# Nanobody mutations against a Corynebacterium AMIN-like domain

The surface covered by the nanobody was part strand and part loop, with hydrophobic side chains set among polar groups and exposed backbone. It belonged to an AMIN-like domain-containing (lipo)protein from Corynebacterium. All structures and changes in binding came from computation, and none was measured.

Target sequence: MIPIGMIVGNYDDYDQVTINFAGTNTPEWTAEYIDNPTQQGSGRPIKYDGDHALNLYIKNVAMPFEVGRDDPNLSPVPGIGSAVSEVRSGGTFEGQAQFVIGLKDSKHPYKVHTEQNPTRLIIDVQH

Starting nanobody: QVQLVESGGGLVQAGGSLRLSCAASGFTYTNLLMAWYRQAPGKEREWVAAILSKSGKTKYADSVKGRFTISRDNAKNTVYLQMNSLKPEDTAVYYCYVSDRGPYWGQGTQVTVSA

Predicted starting complex, target first:
């Protein structure tokens, strides 16, 4: 599977980040707060909009050419809600995709789940 | 099917103004995130302004704060970018973005700011 899109939803009690995938596999993920995120491999800093960064790592991700798809061109998405300030791709390195979620003010509590048809990874970030 | 049509780009002298428009159709939600992005030659495409369709809350990148204003006309499903005090570094292709159930992009409109 590969990531093909990012969106930010703004709701009364939480903000929602959705990572859309092409493919039918269930995403395997880890998440942790790292305020100074770096690109996998290169070690270059990842600049983001926000006061804290939630780093999301997704395993078993293919390169677009390995699944016959064009480069998805994942541009950063701004957040206007109380918690999420920005979502950006950190790229894919050795089968692992990285996303950086910039948060406002504090390290908000969050929950992560997956949905199918289409495959999505969903991060609910509490206000 | 979501369709986005940008207009209002062109050539302008530094210190001048332009107003971009993005006519949006085919979406099913009334509370959308609408945004303008830009991509200068050799740079990544980045957001510069965003607005929530229902509340009208806005957000600006630091590089454009105080110079650019995003607005919308809900009756026309149109989002605008008023660009004032333009600088040569504002030269880019400007893209309209709408987040409905997924991301949607316009084709882009060229803005060129001459010294």
């Amino acid at each position: 599977m590969i990531p093909i899109g990012m969106i930010v939803g703004n709701y009364d009690d939480y903000d929602q980040v959705t990572i859309n995938f092409a493919g039918t596999n269930t995403p395997e993920w880890t998440a942790e707060y790292i305020d100074n995120p770096t690109q996998q491999g290169s070690g270059r800093p990842i600049k983001y909009d926000g006061d804290h960064a939630l780093n999301l790592y997704i395993k078993n991700v293919a390169m677009p050419f390995e699944v016959g798809r064009d480069d998805p061109n994942l541009s950063p998405v701004p957040g206007i809600g109380s918690a999420v300030s920005e979502v950006r791709s950190g790229g894919t390195f050795e089968g692992q995709a990285q996303f950086v979620i910039g948060l406002k003010d504090s390290k908000h509590p969050y929950k992560v789940h997956t949905e199918q048809n289409p495959t999505r990874l969903i991060i609910d970030v509490q206000h | 099917q979501v369709q986005l049509v940008e207009s209002g780009g062109g050539l302008v002298q530094a210190g001048g103004s332009l107003r971009l428009s993005c006519a949006a159709s085919g979406f099913t939600y009334t509370n959308l995130l609408m945004a303008w992005y830009r991509q200068a030659p050799g740079k990544e495409r980045e957001w510069v302004a965003a607005i929530l369709s229902k509340s009208g809350k806005t957000k600006y990148a630091d590089s454009v704060k105080g110079r650019f204003t995003i607005s919308r006309d809900n009756a026309k499903n149109t989002v605008y970018l008023q660009m004032n005090s333009l600088k040569p570094e504002d030269t880019a292709v400007y893209y309209c973005y709408v987040s409905d159930r997924g991301p949607y992009w316009g084709q882009g409109t060229q803005v060129t700011v001459s010294a």

Residues are numbered sequentially along each chain, without an antibody numbering scheme. At the start, binder L33, A50, L52 and K57 gathered around target I80, while framework residues Y37, R45, W47 and W105 lay along the target loop from S75 to P78. Binder K59 formed a salt bridge with target D49. Every mutation was made in the binder and compared with the reference, the best design up to that point, which was initially the starting nanobody.

Trial 1. L33N, in CDR1, sent computed binding sharply down. The leucine had packed against target I80, and with asparagine the complex could not be modelled with confidence. Asparagine is similar in size but polar, so it was probably a poor partner for an isoleucine.

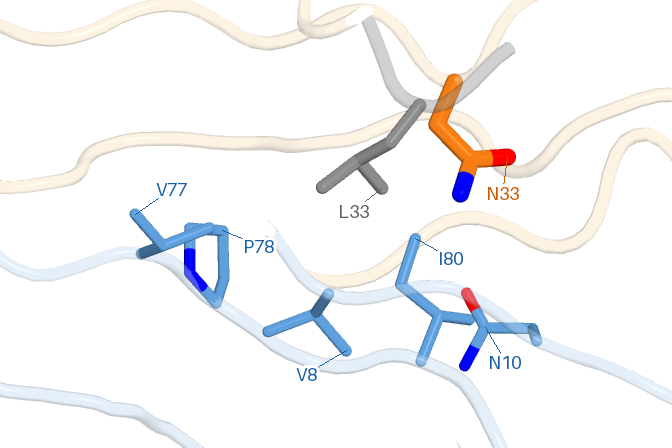
L33N overlaid on the earlier pose near target V8, N10, V77, P78 and I80, with the old side chain gray, the new one orange and target residues blue. Here and below, any dashes link polar atoms that lie close in one sampled model; the text goes by what most predictions agree on, which may be fewer bonds.

Trial 2. With Y97I, at the base of CDR3, computed binding went far down. The tyrosine had only grazed target M6, I7 and V77, yet the isoleucine variant had no reliable pose. Such light contacts did not explain so large a loss.

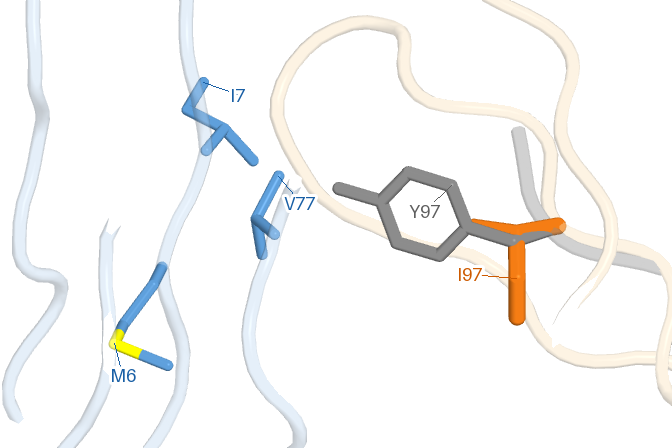
Y97I overlaid on the earlier pose beside target M6, I7 and V77.

Trial 3. Computed binding went down with Y97H. Histidine kept no lasting contact with the target, and binder P103 lost its packing against target I7. An aromatic ring alone was not enough, perhaps because histidine is shorter and more polar than tyrosine.

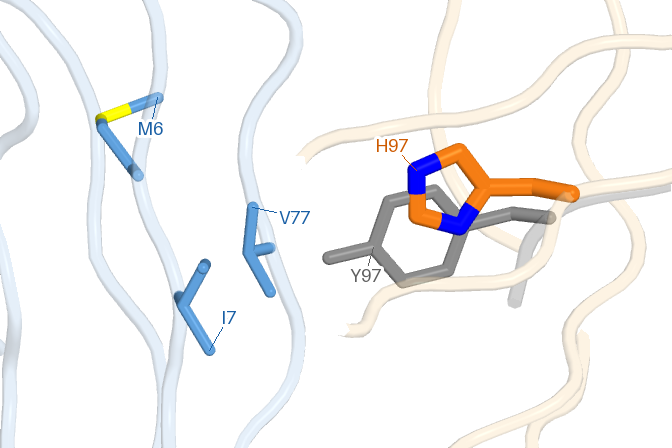
Y97H with target M6, I7 and V77.

Trial 4. Y97L brought a large fall in computed binding. As with isoleucine, no dependable pose emerged to replace the tyrosine's light contacts. The position seemed to need more than hydrophobic bulk, and the starting design remained the reference.

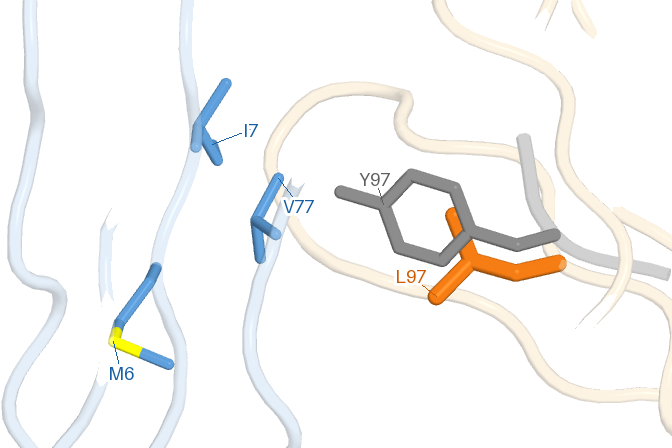
Y97L with target M6, I7 and V77.

Trial 5. G102E, in CDR3, took computed binding up. Glycine had just brushed target I7 and N20, whereas glutamate formed a salt bridge with target R120. Two hydrogen bonds to the target backbone also appeared, from binder R45 to N73 and from binder Y97 to M6. Pairing with the arginine may have anchored CDR3 and helped the rest of the interface settle. This variant became the reference.

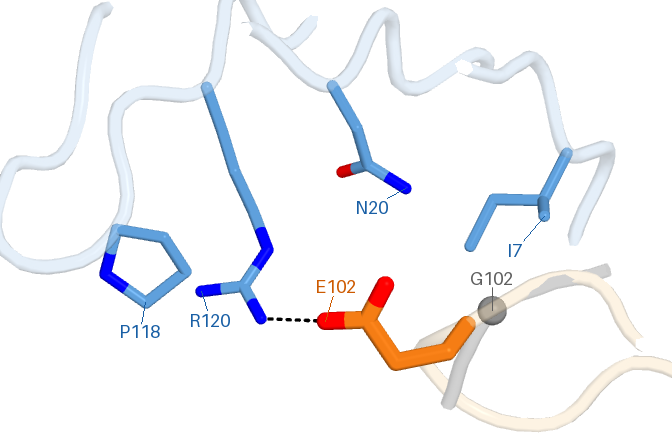
G102E among target I7, N20, P118 and R120.

Trial 6. Computed binding went up with S99G, also in CDR3. Serine had packed on target I7, which glycine hardly reached. In exchange, the backbone of binder R101 hydrogen-bonded to target N20 and R120, and binder L33 added packing on target P78. Binder Y37 and W47 stopped packing on target P76, and binder E46 lost its salt bridge with target R88. Removing the side chain plausibly gave CDR3 the room or flexibility to fit more closely against the target. The reference now carried S99G+G102E.

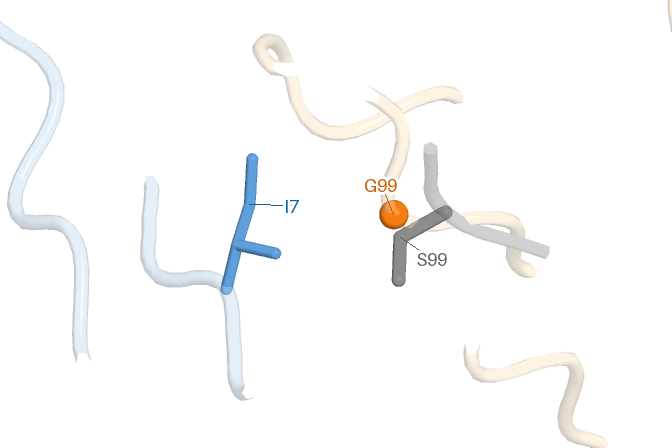
S99G beside target I7.

Trial 7. L33G drove computed binding steeply down. The leucine's packing on target P78 and I80 gave way to a backbone-to-backbone hydrogen bond with target N10, and the nanobody shifted. Binder L32 and D100 now met target Y11, and binder R101 met target Q16, but binder Y37 lost its hold on target S75 and P76. Together with L33N, this suggested that a nonpolar side chain at 33 helped keep the binder in place.

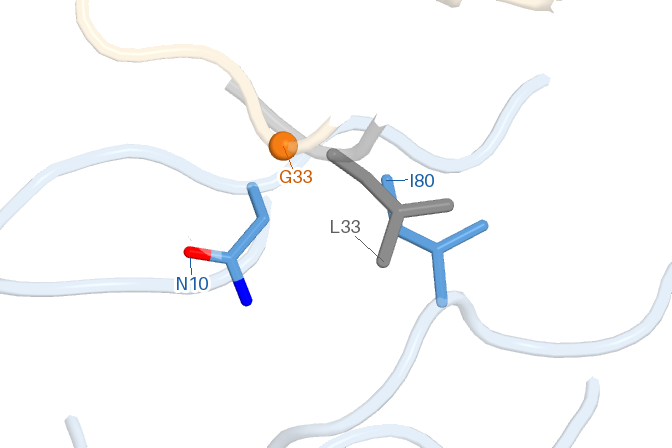
L33G with target N10 and I80, the old binder overlaid on the new pose.

Trial 8. After R101W in CDR3, computed binding went down. Besides its backbone hydrogen bonds, the arginine had made a salt bridge with target E115 and packed against target R120, despite their shared charge. Tryptophan made only faint contact with target I7, N20 and R120. The salt bridge from binder E102 to target R120 disappeared too, as did the packing of binder P103 on target N20, so the arginine appeared to support its neighbours.

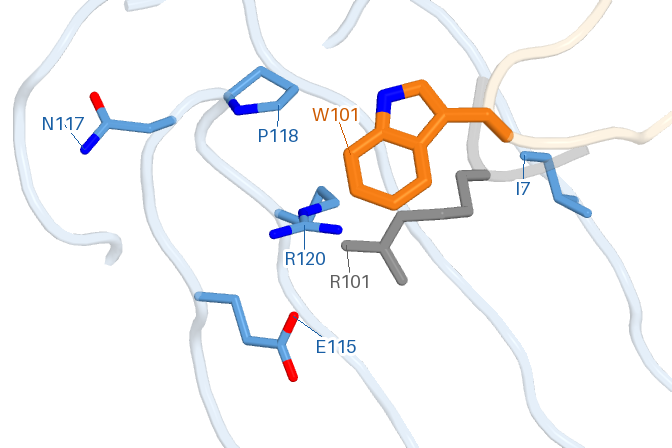
R101W near target I7, E115, N117, P118 and R120.

Trial 9. G99Y lowered computed binding by a wide margin. Tyrosine packed on target I7 and hydrogen-bonded to target N20, more than glycine had done, and binder W47 regained contacts with target D49, P76 and E86. However, binder N31, R45 and Y97 lost their hydrogen bonds to the target backbone at N10, N73 and M6, respectively. The large ring probably made its local contacts at the expense of the wider fit.

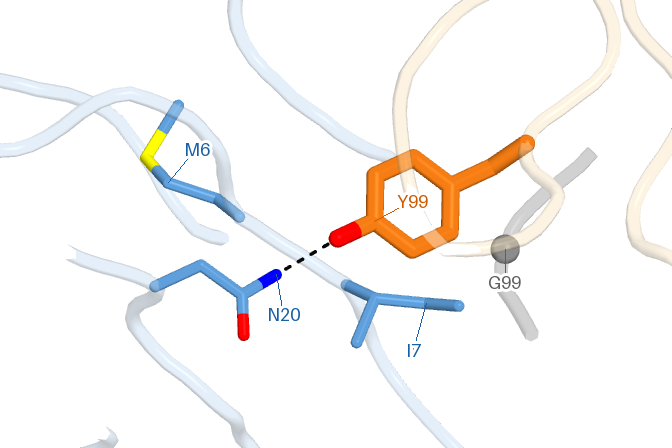
G99Y with target M6, I7 and N20.

Trial 10. E102G, which left S99G as the only change from the start, took computed binding down. The salt bridge with target R120 was gone, and glycine only skimmed target I7 and N20. Binder R101 also lost its backbone hydrogen bonds and its salt bridge with target E115, while binder W105 regained packing on target S75. The glutamate thus helped with either serine or glycine at 99, and it was kept.

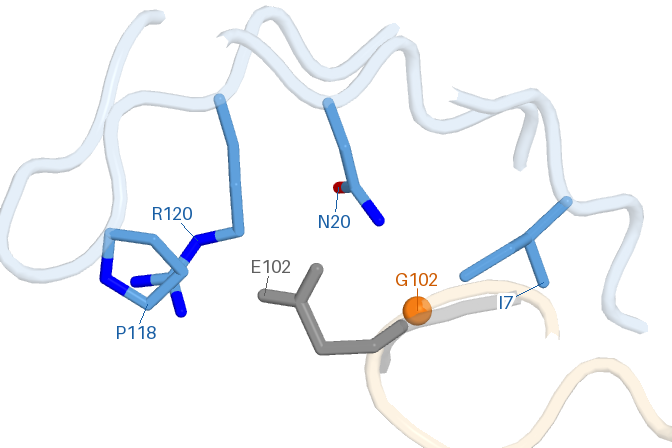
E102G among target I7, N20, P118 and R120.

Trial 11. Computed binding dropped with R101P. Proline retained none of the arginine's bonds and sat only loosely by target I7 and N20. As with tryptophan, binder E102 lost target R120 and binder P103 lost target N20, although binder W47 and W105 each picked up a contact. Similar losses from two such different replacements implied that the arginine side chain itself helped organize this end of CDR3.

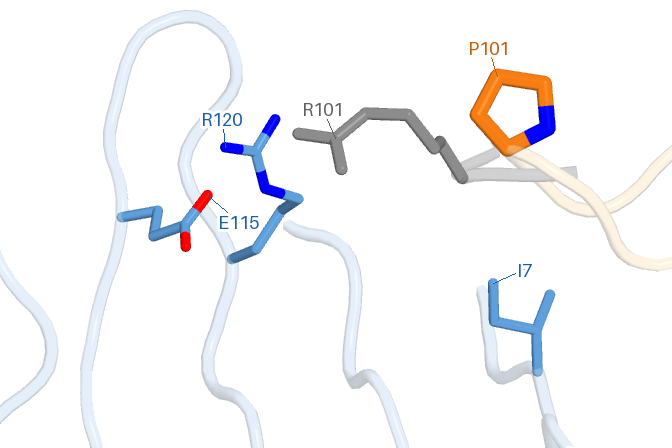
R101P near target I7, E115 and R120.

Trial 12. E102D left computed binding about level. Aspartate preserved the salt bridge with target R120 and added a hydrogen bond to target N20. The negative charge seemed to matter more than the length of the side chain, and the reference kept its glutamate.

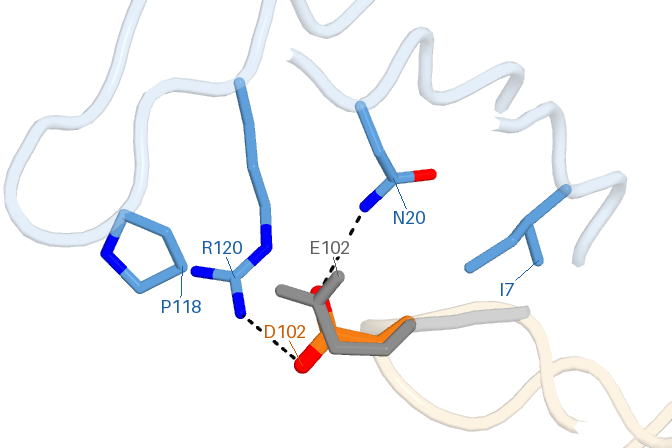
E102D among target I7, N20, P118 and R120.

Trial 13. Y97S pulled computed binding a long way down. In this reference, the tyrosine hydrogen-bonded to the backbone of target M6 and packed on target V77. Serine held neither contact, the pose moved, and binder N31 and R45 lost hydrogen bonds to the target. Across the four replacements, tyrosine's advantage was likely its combination of a broad ring and a hydroxyl at long reach.

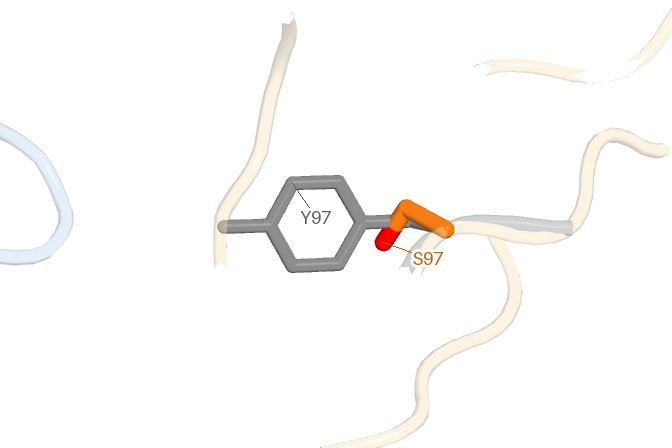
Y97S with the old binder overlaid on the new pose and no target residue close enough to draw.

Trial 14. With G99V, computed binding went down. Valine packed on target I7, and binder W47 recovered the same contacts as in G99Y. Binder N31 and R45 again lost hydrogen bonds to the target backbone, and binder L33 came off target P78. Serine, valine and tyrosine had all packed on I7 and all trailed glycine, suggesting that a side chain here obstructed the preferred fit.

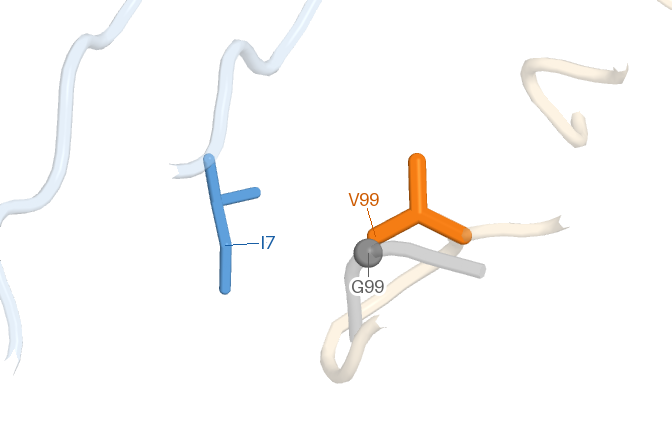
G99V beside target I7.

Trial 15. Y29S, in CDR1, made no appreciable difference to computed binding. Neither residue had a persistent contact with the target, which probably explained the tolerance, although binder L33 lost its packing on target P78. The mutation was not carried forward.

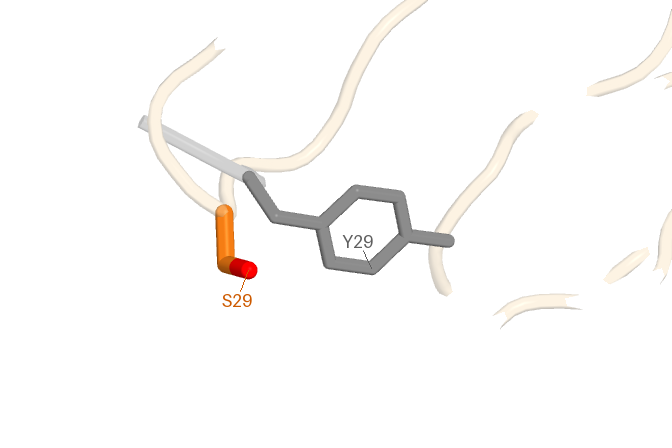
Y29S, with no target residue close enough to draw.

Trial 16. Computed binding went down heavily with P103R, in CDR3. Proline had packed on target G5, I7 and N20. Arginine kept only G5 of these and hydrogen-bonded to the backbone of target I4 and N73. Binder W47 and A50 gained contacts, but binder R45 lost hydrogen bonds to target N73 and S75, and binder Y97 lost its bond to target M6. The new arginine may have competed with R45 for N73 while giving up proline's compact shape and rigidity.

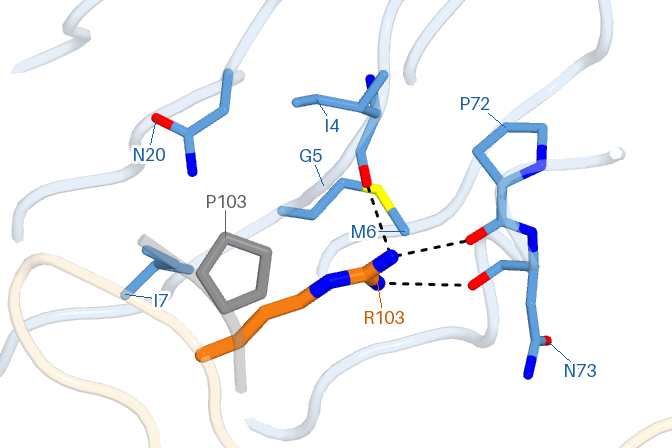
P103R among target I4, G5, M6, I7, N20, P72 and N73.

Trial 17. K57L, in CDR2, left computed binding essentially unchanged. Lysine had packed on target I80, presumably through its aliphatic stem, and leucine made only marginal contact with it. A more hydrophobic residue brought no benefit here, so the reference stayed as it was.

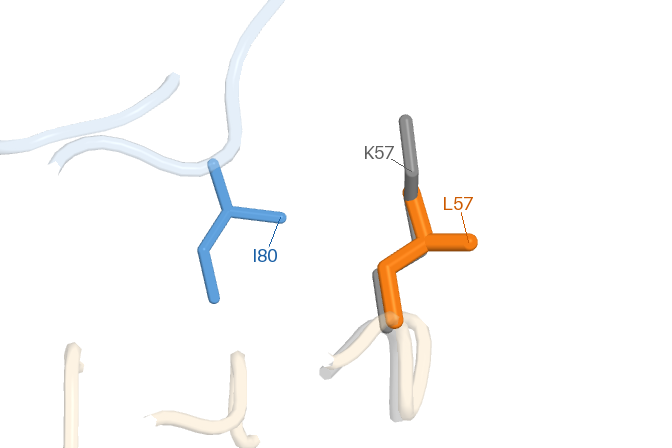
K57L beside target I80.

The best design overall was the one from trial 6, carrying S99G+G102E. Its computed binding was far above that of the starting nanobody, and its interface was predicted with confidence.

Final nanobody: QVQLVESGGGLVQAGGSLRLSCAASGFTYTNLLMAWYRQAPGKEREWVAAILSKSGKTKYADSVKGRFTISRDNAKNTVYLQMNSLKPEDTAVYYCYVGDREPYWGQGTQVTVSA

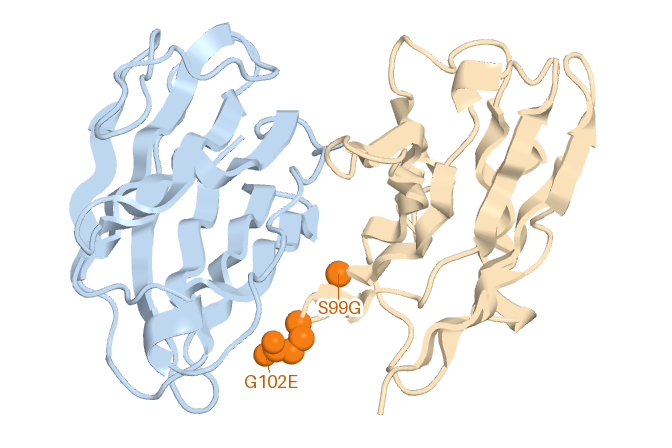
The whole final complex, with the target pale blue, the binder pale orange and the positions changed by S99G+G102E marked by orange spheres.

Against this target, the predictions favored a nonpolar side chain at binder 33, here leucine, to cover target P78 and I80, and tyrosine at binder 97 to reach target M6 and V77. In the rest of CDR3 they favored glycine at 99, arginine at 101 facing target E115, glutamate or aspartate at 102 facing target R120, and proline at 103 against target G5, I7 and N20. Binder N31, Y37, R45, W47, L52 and K59 also contributed to the modelled interface but were never varied, while positions 29 and 57 each tolerated the one substitution tried.

The predictions argued against a polar or absent side chain at 33, a smaller residue at 97, added bulk at 99, removing the charge at 101 or 102, and arginine at 103. They favored keeping the wider network of contacts intact over gaining new ones at a single position.